The starting design was a 64-residue minibinder, modelled against a KilA-N domain-containing protein from Pasteurellaceae.

Target: MSKLLVIENTKIKQDSQGRYCLNDLHRASGGNPTQAPAQFFRNKSVNDFVQTLTDMQICTSPVNTIRGGIDQGTYVCRELVFKYAAWINPEFEVKVYQVFNAYTQGEIQAVNKIPKSFSEALL

Starting design: MNKSLRNYKLNWYDRMIVRKMAEKHKEDPEKYSIEAIRKILREDFYYSEEIIEVLLDELKELLQ

Predicted starting complex, target first:
């Protein structure tokens, strides 16, 4: 059961641990250079948030290895996806929530044996 | 941490990126030449030219 996460017509890559490519999310948000991942991680509140996720054992590795080949990028846990989306602007934040809510409902349906046909049909 | 010694302090994220770029250079120096890495840092990671030079200095030290 492959799952495709798409935001604003941009595929959001995942690594083997299910973390999400923040560089793809940046492109989906419009690719504004002042909003790239490097700028995001300069923010003190973001770094405090990363530390909190680690301390609470919610996200043990917010810093992901850049995968080899064409999948290079920064991969982050779901909570950091939301933190990033909120940092960008409210419209993008809402879109990210809507996509992830649908994505999560697909997982719930898969657990209940109902296939998630929409994303599969598109690919 | 030692901000009084530099105009720009590399944080944990910057160091992670530099370490990964050094690994790629060691694996394939032609594909990931210093100039190719400069382009990646500018175009894919959106670093300013000033910061890129700091990152490349750190990279060159890791490659020694």
């Amino acid at each position: 059961m492959s799952k495709l996460l798409v935001i604003e017509n941009t595929k959001i890559k995942q690594d083997s641990q299910g973390r999400y490519c923040l560089n793809d999310l940046h492109r989906a948000s419009g690719g504004n250079p002042t909003q790239a991942p490097a700028q995001f991680f300069r923010n003190k509140s973001v770094n405090d948030f990363v530390q909190t996720l680690t301390d609470m054992q919610i996200c043990t590795s917010p810093v992901n290895t850049i995968r080899g080949g064409i999948d290079q990028g920064t991969y982050v846990c779901r909570e950091l996806v939301f933190k990033y989306a909120a940092w960008i602007n409210p419209e993008f934040e809402v879109k990210v929530y809507q996509v992830f809510n649908a994505y999560t409902q697909g997982e719930i349906q898969a657990v209940n044996k109902i296939p998630k046909s929409f994303s599969e049909a598109l690919l | 941490m030692n901000k009084s010694l530099r105009n720009y302090k590399l944080n944990w994220y910057d160091r992670m990126i530099v370490r990964k770029m050094a690994e790629k250079h060691k694996e394939d120096p032609e594909k990931y030449s210093i100039e190719a890495i400069r382009k990646i840092l500018r175009e894919d990671f959106y670093y300013s030219e000033e910061i890129i030079e700091v990152l490349l200095d750190e990279l060159k030290e890791l490659l020694q």

The binder sat with the start of its first helix against the target. Its W12, Y13 and M16 covered a largely nonpolar patch that included the target's F41 and V63, while its Y8, K9, N11 and D14 surrounded the target's R42. From a later loop, binder Y46 and Y47 reached target H26, A36 and A38.

All structures and outcomes here were computed, and none was measured. Each variant was made from the best design so far, the working design, and compared with it.

## Variant 1: F45->D

F45->D was predicted to be detrimental to binding. In the binder's second helix, F45 had only grazed target N23, A36, A38 and T74. With aspartate there, the binder could not be placed reliably, which the loss of such faint contacts does not explain.

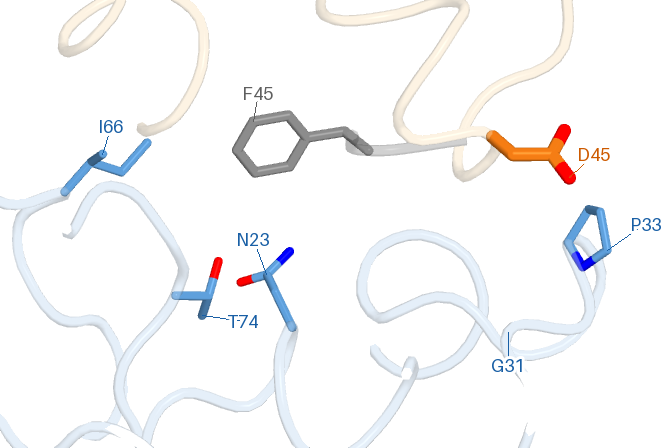
F45->D laid onto the earlier pose near target N23, P33 and T74, with the old side chain gray, the new one orange and target residues blue. Here and below, any dashes link polar atoms that lie close in one sampled model; only those that persist from model to model count as bonds in the text.

## Variant 2: Y13->M

After Y13->M, the binder was expected to hold on more loosely. Its tyrosine had packed against target P37, A38, F41 and T74 and hydrogen-bonded to T74. The variant's pose was uncertain. Methionine is hydrophobic but has no ring or hydroxyl, so greasiness alone was probably not enough.

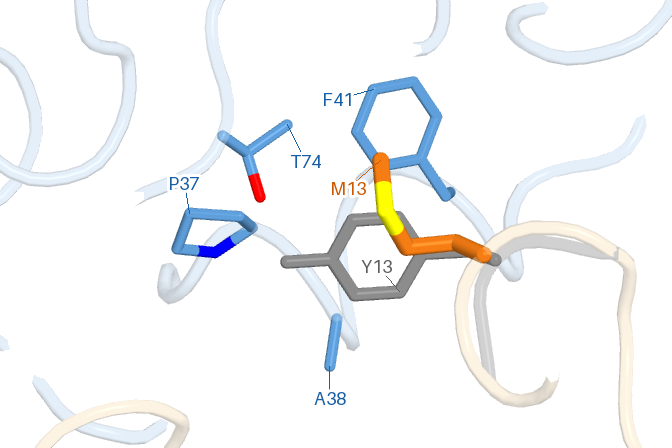
Y13->M laid onto the earlier pose beside target P37, A38, F41 and T74.

## Variant 3: N11->R

With N11->R, predicted affinity fell. Just ahead of the binder's first helix, N11 had hydrogen-bonded to the backbone of target F41 and rested against target R42. No dependable pose emerged with arginine, perhaps because it was too long for that bond and brought positive charge near another arginine.

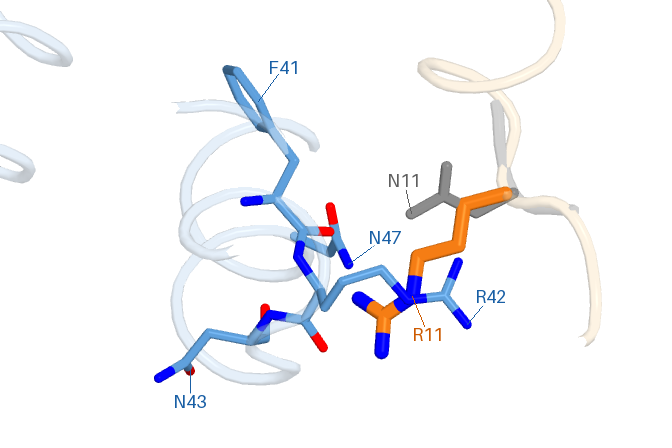
N11->R laid onto the earlier pose near target F41 and R42.

## Variant 4: L10->W

L10->W sent computed binding down. This binder loop leucine had only brushed target R42, yet the variant had no convincing placement. The contacts offer little explanation, though a bulky tryptophan may have disturbed the loop.

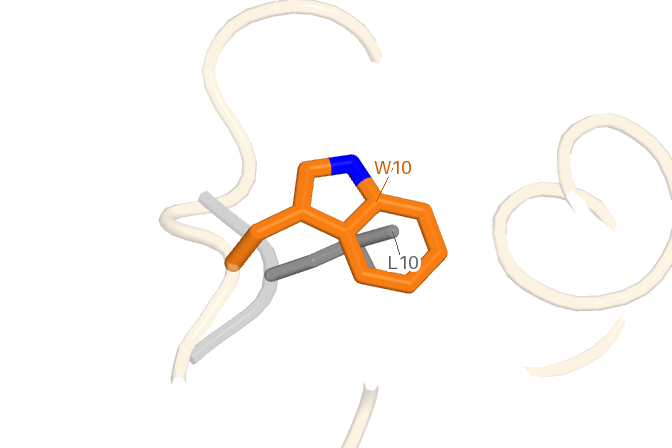
L10->W laid onto the earlier pose, with no target residue close enough to draw.

## Variant 5: Y13->K

Following Y13->K, the target was predicted to be bound less well, and the pose was again in doubt. Lysine offered a charged, flexible chain where the binder's ring had met target P37, A38 and F41. Together with the methionine result, this suggested a need for tyrosine's flat shape, its bond to target T74, or both.

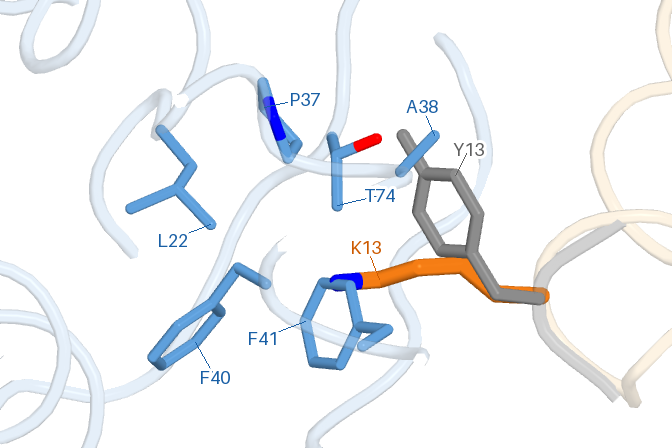
Y13->K laid onto the earlier pose among target P37, A38, F41 and T74.

## Variant 6: N11->D and M16->Q

Together, N11->D and M16->Q reduced predicted engagement with the target. The binder's position became unclear. Aspartate lacks the amide that presumably let N11 donate a hydrogen bond to the target's F41 backbone, and glutamine is more polar than the methionine that had leaned on target V63. Either edit could have been responsible.

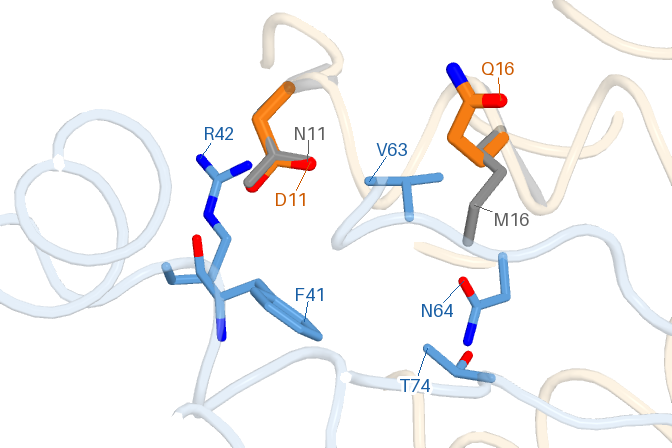
N11->D and M16->Q laid onto the earlier pose near target F41, R42 and V63.

## Variant 7: W12->M

W12->M was predicted to harm binding. The binder's tryptophan had lain against target F41 and V63 while hydrogen-bonding to target N47. Methionine has neither that broad face nor the ring NH, a likely reason why no trustworthy pose was found.

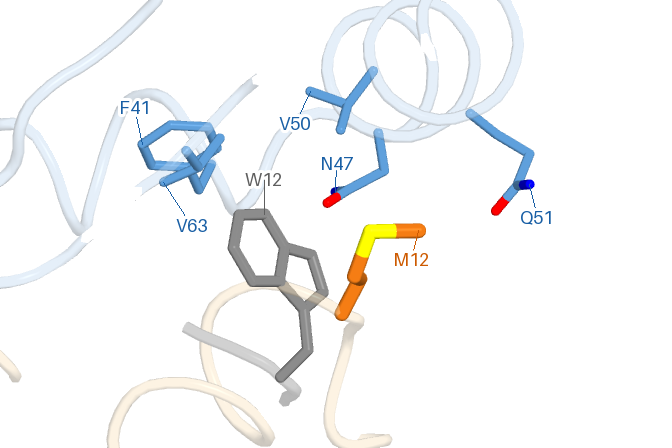
W12->M with target F41, N47 and V63.

## Variant 8: K24->V

After K24->V, the modelled grip was looser. Farther along the binder's first helix, K24 had skimmed the target loop carrying R67, G68 and Q72. The valine variant could not be positioned with confidence. Those light contacts do not say why, although valine is a poor helix former and cannot hydrogen-bond through its side chain.

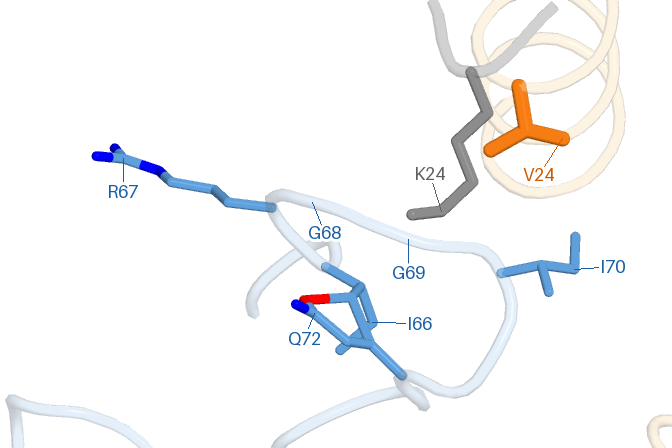
K24->V beside target R67, G68 and Q72.

## Variant 9: K24->N

With K24->N, predicted affinity rose sharply. Where lysine had hardly met the target, asparagine packed against target R67 and hydrogen-bonded to both its backbone and its side chain. Binder K20 gained packing on target T65 and R67, and binder E23 on R67. A short, neutral amide seemed to suit this positively charged loop, extending the interface along the helix. This variant became the working design.

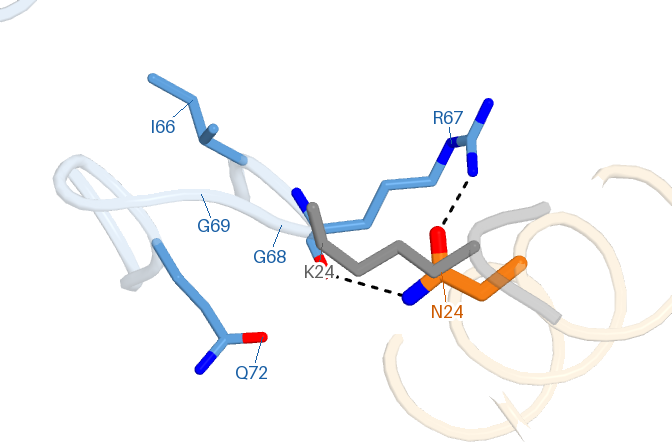
K24->N beside target R67, G68 and Q72.

## Variant 10: E27->V

E27->V lowered computed binding. In the working design, E27 at the far end of the binder's first helix formed a salt bridge with target R67. Valine made only glancing contact, so the lost charge pairing was the likely cost.

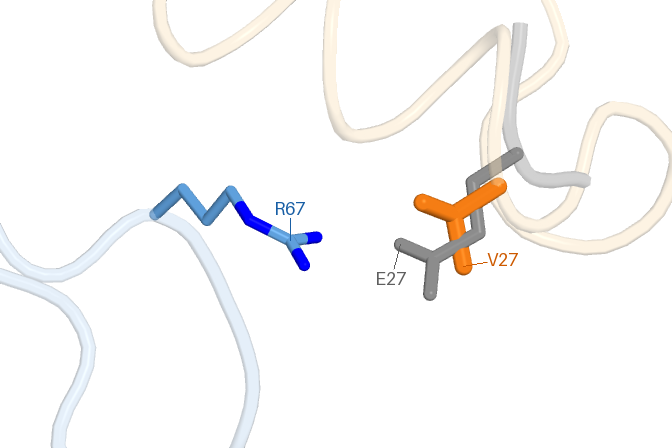
E27->V next to target R67.

## Variant 11: I40->S

Following I40->S, the target was predicted to be bound far less well. I40, in the binder's second helix, had scarcely reached target Q72, and serine formed a hydrogen bond to it. However, binder N24 lost its bond to the target's R67 backbone. The new bond may have been poor compensation for the old one.

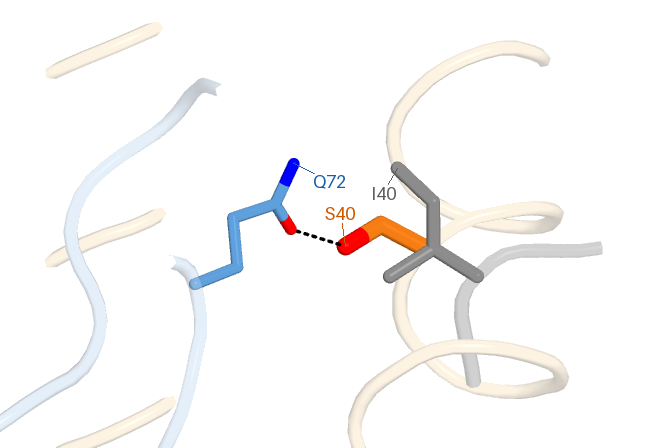
I40->S next to target Q72.

## Variant 12: N11->D and Y46->K

The combination of N11->D and Y46->K greatly reduced predicted engagement. It left no reliable pose. Besides changing the binder's link to the target's F41 backbone, it removed the Y46 ring that lay across target H26, P33 and A36. N11->D was never tried alone, so the share of each edit is unknown.

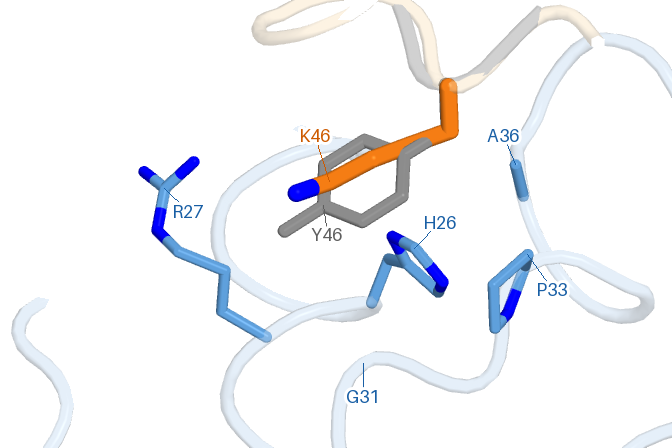
Y46->K laid onto the earlier pose near target H26, P33 and A36.

## Variant 13: K20->N and Y47->S

K20->N with Y47->S was predicted to be highly detrimental to binding. At binder position 20, asparagine kept the packing on target R67 but lost T65. At 47, serine gave up tyrosine's contact with target A38, instead packing on target P33 and hydrogen-bonding to its backbone.

Binder Y46 shifted off target H26 and onto A38, and a salt bridge between binder E23 and target R67 disappeared. The shorter side chains apparently rearranged the interface, but their effects cannot be separated.

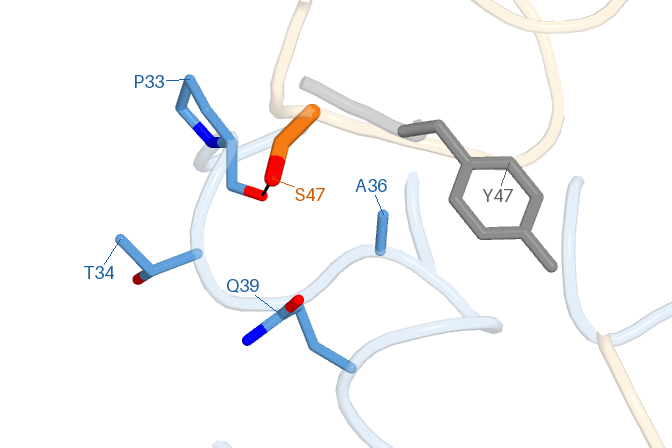
Y47->S near target P33, T34 and A36, with the old binder laid onto the new pose.

## Variant 14: Y8->Q

After Y8->Q, the binder was expected to hold the target less tightly. Its loop tyrosine had both packed against target R42 and hydrogen-bonded to it. Glutamine made no lasting contact, and binder N11 also lost its packing on that arginine. The ring probably gave the arginine a flat surface that an amide could not replace.

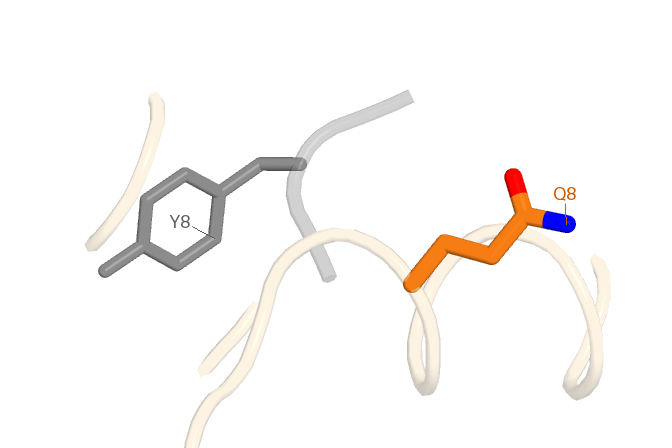
Y8->Q with the old binder laid onto the new pose and no target residue close enough to draw.

## Variant 15: F45->D

With F45->D on this working design, predicted affinity rose. Binder F45 had by now been packing on target Q72 and G73, and aspartate traded that for a salt bridge with target R67. Binder E23 lost its packing and salt bridge with that arginine, and binder N24 its bond to the arginine's side chain. Meanwhile, binder W12, M16 and I17 gained packing on target N47, V63 and T65, respectively.

The same edit had lowered predicted binding in the starting design. Plausibly, K24->N had settled the target's R67 within the aspartate's reach. Both edits were carried forward.

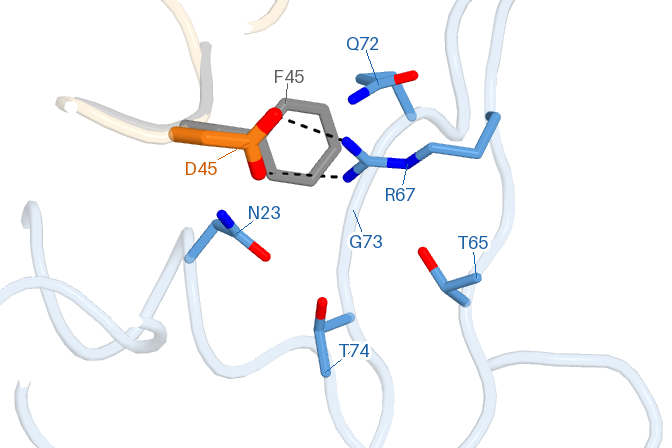
F45->D among target T65, R67, Q72 and G73.

## Variant 16: M16->F

M16->F sent computed binding steeply down. The binder's methionine had fitted against V63 and T65 on a target strand, whereas phenylalanine left the pose unresolved. A rigid ring may have been too bulky where a flexible chain could adapt.

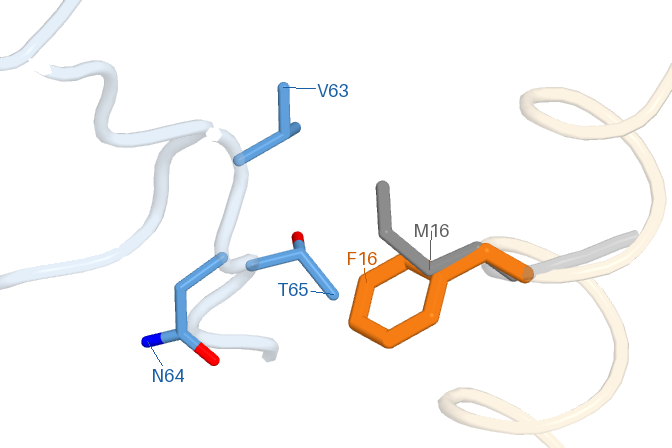
M16->F laid onto the earlier pose against target V63, N64 and T65.

## Variant 17: I40->S and I51->A

Following I40->S and I51->A, the target was predicted to be bound better. At binder position 40, serine only brushed target R67 and Q72, as isoleucine had. Position 51, in the third helix, had no persistent target contact before or after, and binder Y32 lost its packing on target G68.

These contacts do not explain the gain. I40->S alone had fared much worse before F45->D was adopted, but both the background and the accompanying edit differed here, so neither edit can take the credit. Both were kept.

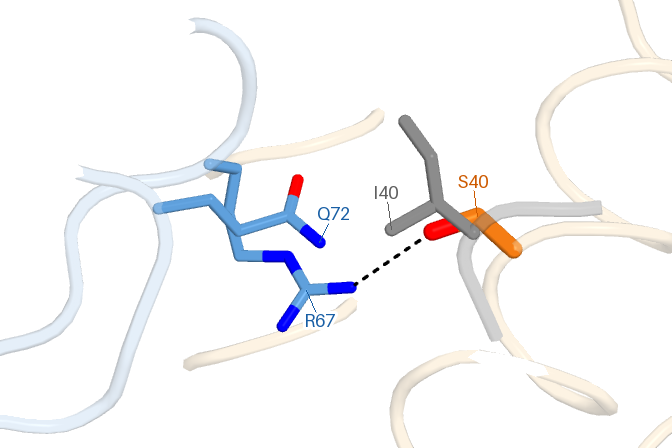
I40->S near target R67 and Q72.

## What the target wants

The best design overall carried K24->N, I40->S, F45->D and I51->A. Its modelled interface was confident, and its predicted binding was far better than the starting design's.

Final design: MNKSLRNYKLNWYDRMIVRKMAENHKEDPEKYSIEAIRKSLREDDYYSEEAIEVLLDELKELLQ

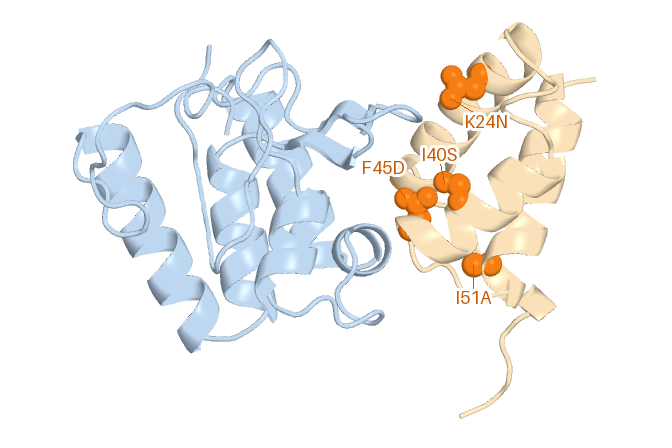
The whole final complex, with the target pale blue, the binder pale orange and the side chains that differ from the start as orange spheres.

The predictions favor aromatic side chains with hydrogen-bonding groups around the target's F41: binder W12, reaching target V63 and N47, and binder Y13, reaching target P37, A38 and T74. Beside them, they favor flexible M16 against target V63 and T65. Around target R42, they favor keeping the binder's Y8 ring and N11 amide. The D14 salt bridge and K9 backbone bond to that arginine persisted but were never tested.

At target R67, the predictions favor a short amide at binder position 24 to bond with the backbone and, once that is in place, aspartate at 45 to pair with the charge. Binder I17, K20 and M21 supplied packing there. Binder Y46 and Y47 covered target H26, P33, A36 and A38, and look worth keeping, although they were changed only in paired edits.

The predictions argue against flexible chains in place of the binder's rings at 8, 12 and 13, against extra bulk at 10, 11 or 16, and against valine at 24 or 27. They also caution against gaining a hydrogen bond at the expense of existing contacts, and against assuming that an edit will behave the same way once the rest of the binder has changed.